The target is a MoaD/ThiS family protein from Gammaproteobacteria.

Target sequence: MIPRPVEITVKLFATLRDFLPEDAKFHAFKVEVSADDSPQEVLDRFNVPRAMSHLVLLNGVYLSLTEREKALFRDGDTLSVWPPVAGG

Starting nanobody, numbered sequentially along the chain: QVQLQESGGGLVQAGGSLRLSCAASGSISYIFLWDWDRQAPGKQRELVATIDFDGTPEYADSVKGRFTISRDNAKNTVYLQMNSLKPEDTAVYYCNAEIFSSSRRLVDYWGQGTQVTVSS

Backbone model:
């Protein structure tokens, strides 16, 4: 049995716009994920380089490297990612 | 504490232009994103334009080609140049800034809004 999906919004800013799917609008796209997925697994699925995942926010709240590996999603959540400001 | 103040609204004939400004004041660390939203009477608030911290803009389809968003980081100010205005653009326009606080939270700050009225 496939884990029950939830729908989240993913927002990718600045140079991370290169990883947005073609139907994205205003840095954002909706995606179905498993409630068991971690933020890091979802970003990996969209080929967002871990080195570019500098600031990762769930519903506006910063996620540490450890928190990004946990199953945290609820339906309607927003995951937002910014790259390093200096362009790394 | 951050406060946003819009200005530049008013009454204009269809086909005319207006330039909205929104200045942020207070304890401002870094503004990641500026938005302009609008809300017409009886309608839901809609996102009109956004500008990322690297200056990359994006627009709603209804305003693309007519509106231009820009930012002046030295003045902590965002602008919306509105050309070729239509009666359908009549709304209260709100600016929004997303600022990362020391409490590890991205905080949205909103202005009080400025009325734009486009007569036919």
């Amino acid at each position: 049995m496939i884990p029950r999906p939830v729908e989240i919004t993913v927002k990718l800013f600045a140079t991370l716009r290169d990883f947005l799917p073609e139907d994205a609008k205003f840095h954002a796209f909706k995606v179905e994920v498993s409630a068991d997925d971690s933020p890091q697994e979802v970003l990996d699925r969209f080929n967002v380089p871990r080195a570019m995942s500098h600031l990762v926010l769930l519903n506006g709240v910063y996620l540490s490297l450890t928190e990004r590996e946990k199953a945290l999603f609820r339906d309607g959540d927003t995951l937002s990612v910014w790259p390093p400001v200096a362009g790394g | 504490q951050v406060q946003l103040q819009e200005s530049g609204g008013g009454l204009v004939q269809a086909g005319g232009s207006l330039r909205l400004s929104c200045a942020a004041s207070g304890s401002i660390s870094y503004i990641f994103l500026w938005d302009w939203d609008r809300q017409a009477p009886g309608k839901q608030r809609e996102l009109v334009a956004t500008i990322d911290f690297d200056g990359t803009p994006e627009y709603a389809d209804s305003v693309k080609g007519r509106f231009t968003i820009s930012r002046d980081n030295a003045k902590n100010t965002v602008y919306l140049q509105m050309n070729s205005l239509k009666p359908e653009d009549t709304a209260v326009y709100y600016c929004n800034a997303e600022i990362f606080s020391s409490s590890r939270r991205l905080v949205d700050y909103w202005g009080q809004g400025t009325q734009v009225t486009v007569s036919s």

All structures and effects on binding described here come from computational prediction, not from laboratory measurement.

The first round modifies the binder through L to F at position 33, in CDR1, and its predicted affinity falls. Neither the starting design nor this variant settles into a reliable pose, so there are no contacts to explain the drop. The starting sequence remains the working design.

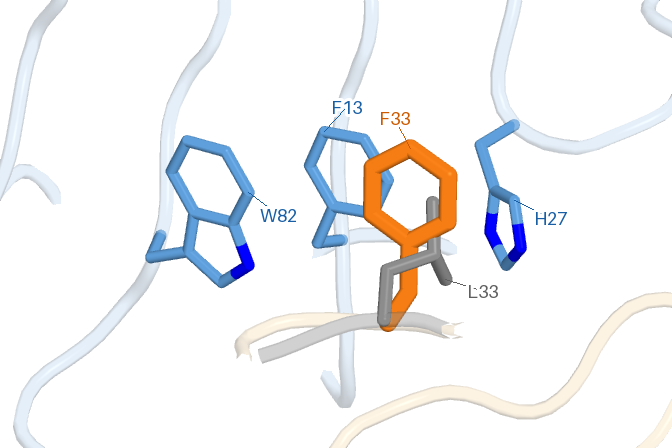
L to F at position 33, with the old side chain in gray, the new one in orange, and target residues F13, H27 and W82 in blue. These views use one predicted model apiece and draw its polar contacts as dashes; the text counts only contacts that most of the models share.

For L to Y at position 106, in CDR3, the model reports impaired binding. Tyrosine is bulkier and more polar than leucine, but with the binder's placement still uncertain we cannot say whether either property matters. L106 stays.

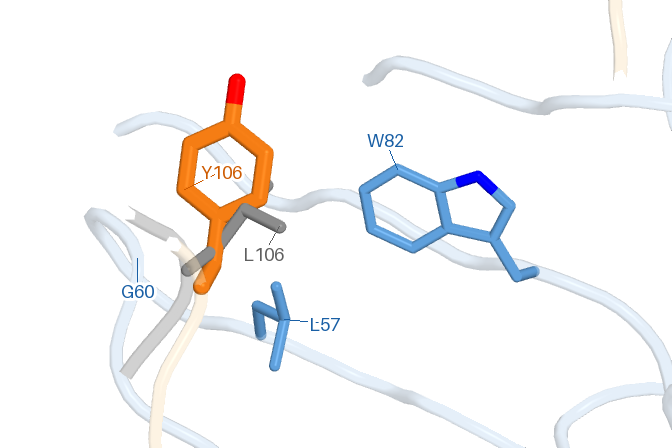
L to Y at position 106, with target residues L57, G60 and W82.

Grafting E to Y at position 58, in CDR2, onto the working design loosens its predicted grip. A charged side chain gives way to an aromatic one, again without a dependable pose to interpret, and the mutation is dropped.

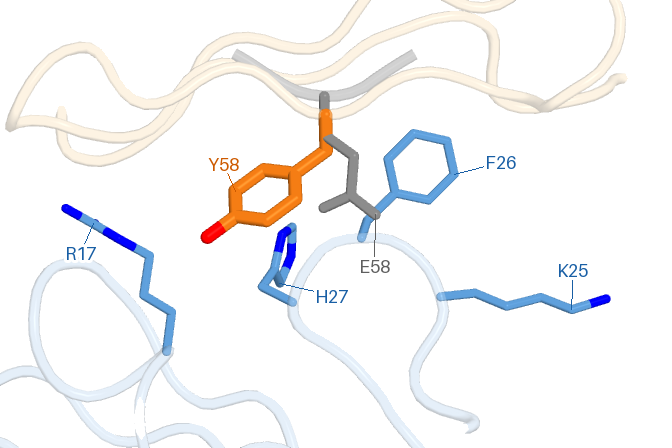
E to Y at position 58, with target residues R17, K25, F26 and H27.

There is reason to expect that F to L at position 32, in CDR1, together with T to V at position 56, in CDR2, makes binding stronger. A well-defined pose now appears, with the binder's L32 against target W82 and its V56 against target R17. Valine has a methyl where threonine has a hydroxyl, which may suit the aliphatic stretch of the arginine. Both mutations enter the working design, though this round alone cannot divide the credit.

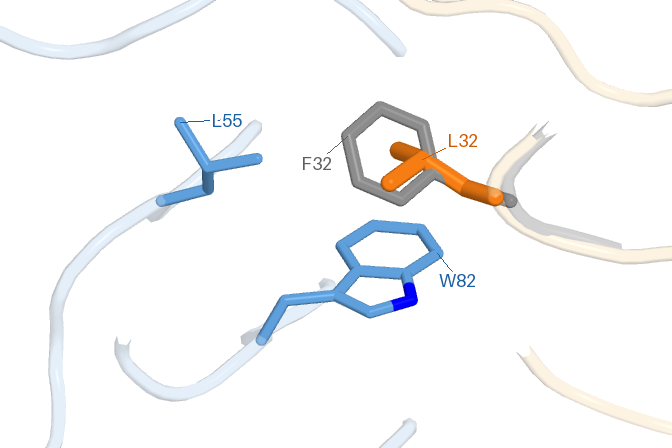
F to L at position 32, with target residues L55 and W82.

The next change is the reversion L to F at position 32, and predicted affinity holds about steady. Phenylalanine keeps the contact with target W82 and adds L55, while binder F100 loses target Y62 and binder L106 stops packing against target G60. This variant differs from the start only by V56, so the valine appears sufficient for the previous gain. The working design keeps L32.

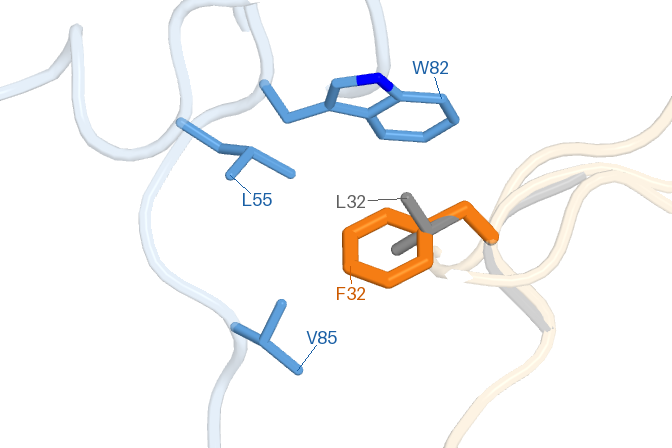
L to F at position 32, with target residues L55, W82 and V85.

For three CDR1 mutations, Y to I at position 30, L to D at position 32 and L to Y at position 33, the prediction is severely impaired binding. The old residues rest on target V85, W82 and F13 respectively, whereas the variant has no clear placement. Burying a carboxylate against tryptophan is a plausible cost, but the other two changes may contribute. None is kept.

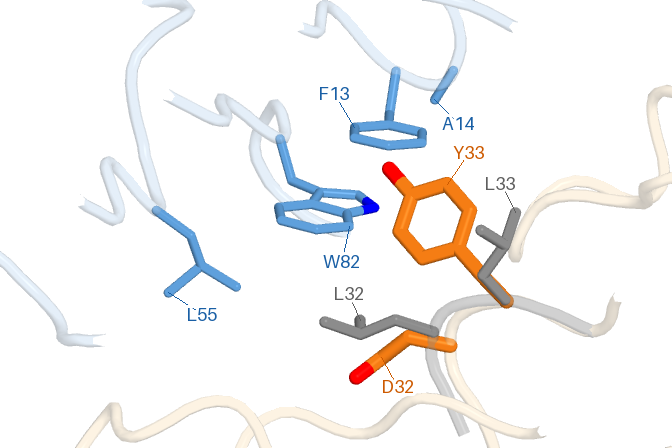
L to Y at position 33 and L to D at position 32, laid onto the earlier design's pose, with target residues F13, A14, L55 and W82.

Adding L to F at position 32, T to Y at position 50 in CDR2, and L to Y at position 106 greatly loosens the modelled grip. In the working design, T50 lies against target F26, while L106 nestles among target L57, G60 and W82 and makes a backbone hydrogen bond to G60. The variant no longer docks convincingly and is discarded. Since F32 alone is tolerated, suspicion falls on the tyrosines, one or both of which may be too large.

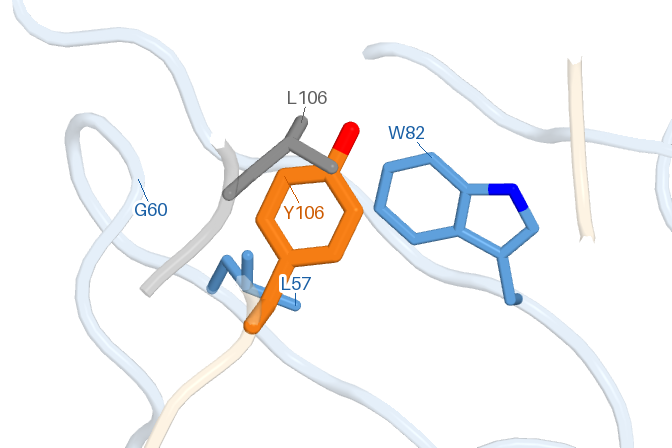
L to Y at position 106, with target residues L57, G60 and W82.

We can expect Y to V at position 30, with R to M at position 105 in CDR3, to make binding neither appreciably stronger nor weaker. V30 gives up the tyrosine's contact with target V85, and M105 only grazes target G60 where the arginine leans on V61. Binder F53 also loses packing against target A14, W82 and P83. The contacts do not explain why these losses cost so little, and the working design is unchanged.

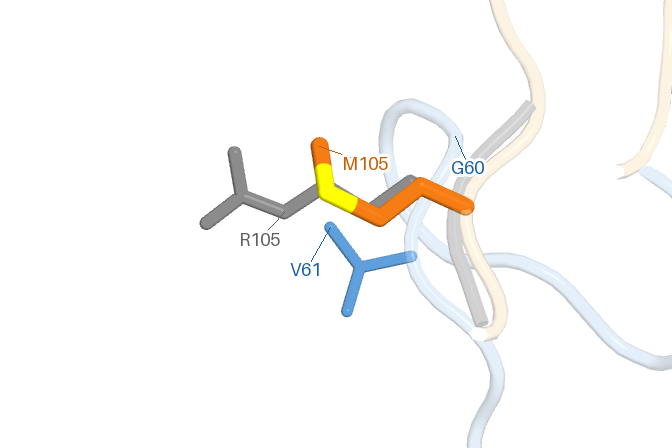
R to M at position 105, with target residues G60 and V61.

The binder is next modified through L to N at position 33 and, in CDR3, E to Q at position 98 and F to Y at position 100, and its computed affinity falls sharply. Beforehand, L33 sits on target F13, E98 brushes target W82, and F100 covers target L55, L57 and Y62. Afterwards no pose can be trusted. Adding polar groups at two hydrophobic contacts is a likely cause, though no single mutation can be blamed. All three are dropped.

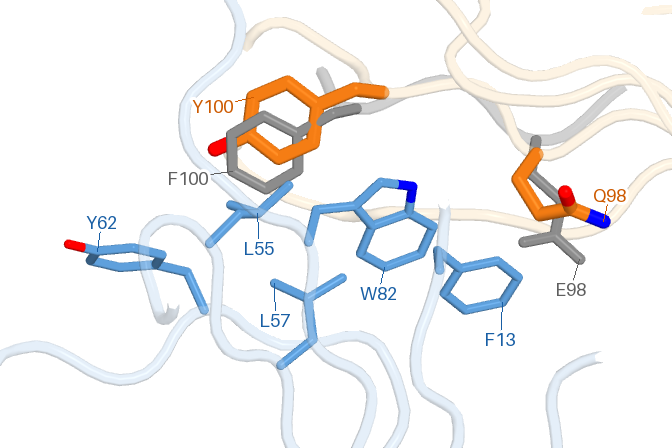
F to Y at position 100 and E to Q at position 98, with target residues F13, L55, L57, Y62 and W82.

The model's answer for D to N at position 54, in CDR2, with F to L at position 100, is impaired binding. Binder D54 touches target A14 and forms a salt bridge with R17, which neutral asparagine cannot reproduce. Leucine also offers less surface than F100 to the target's L55 patch. Either could account for the pose becoming uncertain, and neither is carried forward.

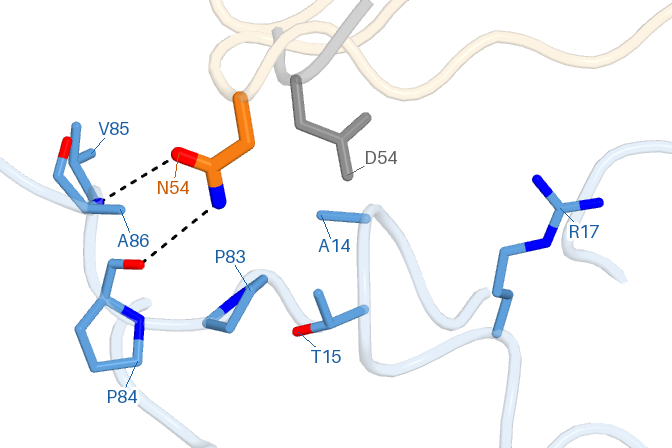
D to N at position 54, with target residues including A14, T15 and R17.

Grafting Y to R at position 30 onto the working design improves its predicted grip. Arginine lies against target V85 just as tyrosine does, presumably using its methylene chain, so the contacts offer no clear reason for the gain. R30 joins the working design.

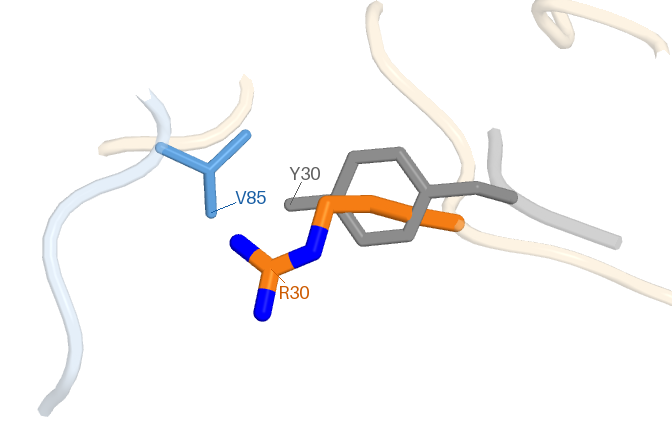
Y to R at position 30, with target residue V85.

Y to W at position 59, in CDR2, combined with F to G at position 100, is expected to make binding weaker. Either aromatic at 59 merely skims target F26, whereas glycine at 100 forfeits the packing against target L55, L57 and Y62. The uncovered hydrophobic patch, perhaps along with a floppier loop, seems the likelier cause. The pair is set aside.

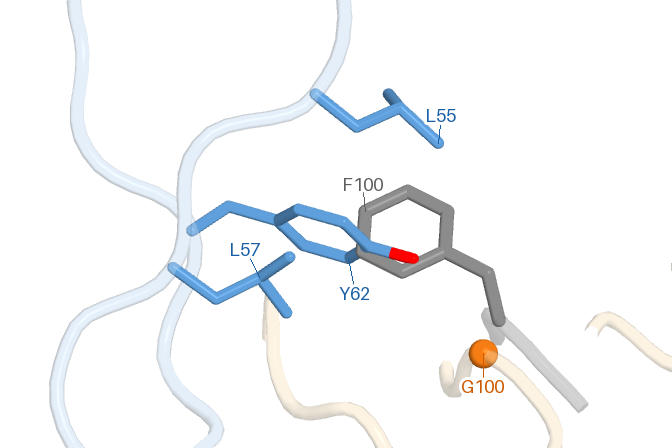
F to G at position 100, with target residues L55, L57 and Y62.

With F to S at position 53, in CDR2, and F to H at position 100, the binder's predicted affinity falls. Serine hardly reaches target A14, W82 and V85, all of which F53 packs against, and histidine retains only a glancing contact with target L55. Binder R104 gains a hydrogen bond to the backbone of target Y62 and a salt bridge with E67, but these apparently do not repay the lost nonpolar packing. Both phenylalanines stay.

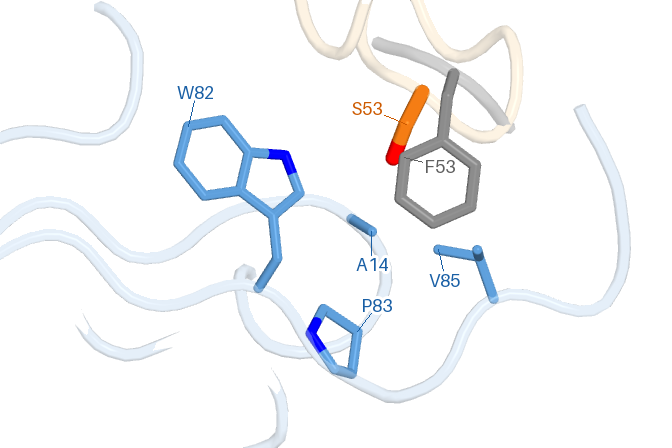
F to S at position 53, with target residues A14, W82, P83 and V85.

For L to I at position 32, the model returns impaired binding. Both isomers contact target W82, but binder D52 loses its packing against target F13. Isoleucine branches closer to the backbone than leucine or phenylalanine does, which may nudge the neighbouring loop. L32 is retained.

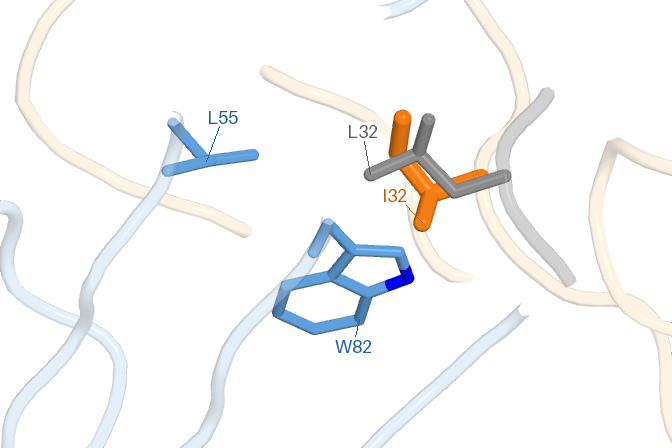
L to I at position 32, with target residues L55 and W82.

Introducing L to M at position 32 and F to I at position 53 tightens the computed grip. Methionine stays on target W82, while isoleucine keeps target V85 and gives up A14 and W82. Binder D52 also stops packing against target A14. The gain is therefore not evident from the contacts, although a flexible methionine and a smaller hydrophobic neighbour may fit with less strain. The two enter the working design together.

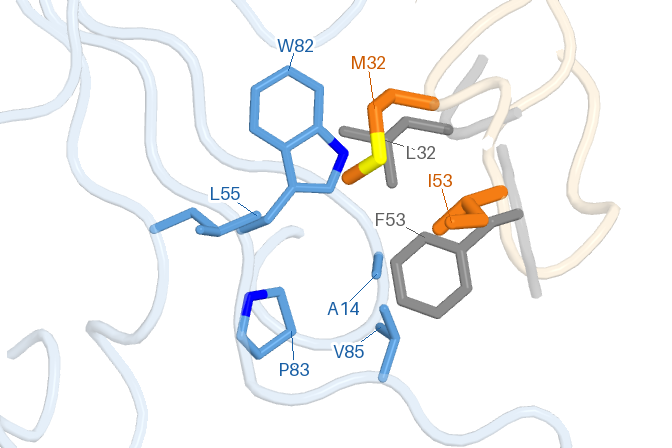
F to I at position 53 and L to M at position 32, with target residues A14, L55, W82, P83 and V85.

There is reason to expect that three CDR3 mutations, E to A at position 98, F to L at position 100 and R to L at position 104, make binding stronger. Alanine makes no lasting contact, but removes a carboxylate from the edge of target W82. L100 keeps target L55 and lets go of L57. L104 preserves the packing and backbone hydrogen bond with target Y62 while losing the salt bridge to E67. Having fewer charges to desolvate beside a hydrophobic surface may be the benefit, and all three are kept. Leucine's acceptability at 100 here also hints that the earlier setback with it owes more to losing D54.

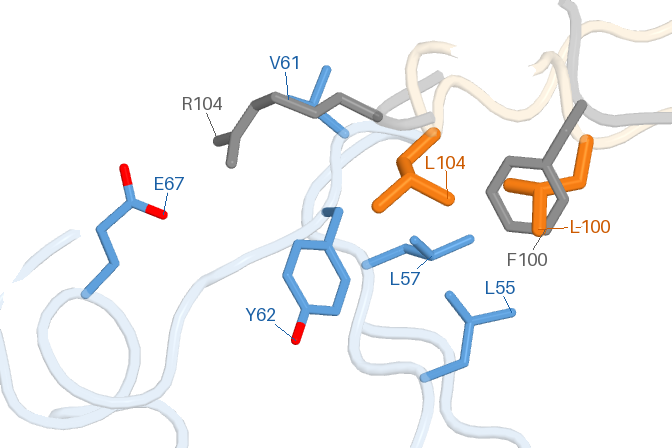
R to L at position 104 and F to L at position 100, with target residues L55, L57, V61, Y62 and E67.

This working design is the best of the run, with a confidently modelled interface and far better predicted binding than the start. It carries R30, M32, I53, V56, A98, L100 and L104.

Final sequence: QVQLQESGGGLVQAGGSLRLSCAASGSISRIMLWDWDRQAPGKQRELVATIDIDGVPEYADSVKGRFTISRDNAKNTVYLQMNSLKPEDTAVYYCNAAILSSSLRLVDYWGQGTQVTVSS

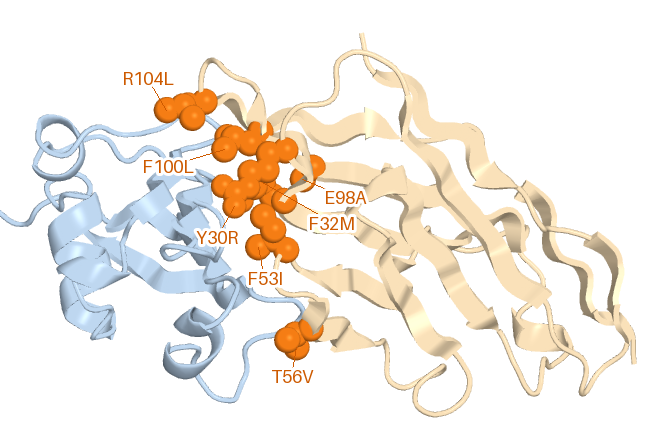
The whole final complex, with the target in pale blue, the binder in pale orange, and side chains that differ from the start as orange spheres.

Against this target, the predictions favor mostly medium-sized hydrophobic side chains over its nonpolar surface: binder M32 on target W82, L33 on F13, I53 on V85, L100 on L55, and L106 between L57 and W82. CDR3 also makes backbone hydrogen bonds from positions 104 and 106 to target Y62 and G60. The polar anchor is in CDR2, where D52 and D54 both form salt bridges with target R17, and D52 hydrogen bonds to target W82 and the backbone of A14. A nonpolar valine at 56, packed against that same arginine, is the change most clearly tied to a defined pose. Binder L47, T50 and E58 gather around target F26, and arginine is preferred to tyrosine at 30, although it is not among the final contacts.

The predictions disfavor isoleucine at 32 and, at least in the starting design, phenylalanine at 33 and tyrosine at 58 or 106. Less certainly, because the mutations come in combination, they argue against a charge at 32, polar groups at 33, 53 or 100, glycine at 100, tyrosine at 50, and neutralizing D54.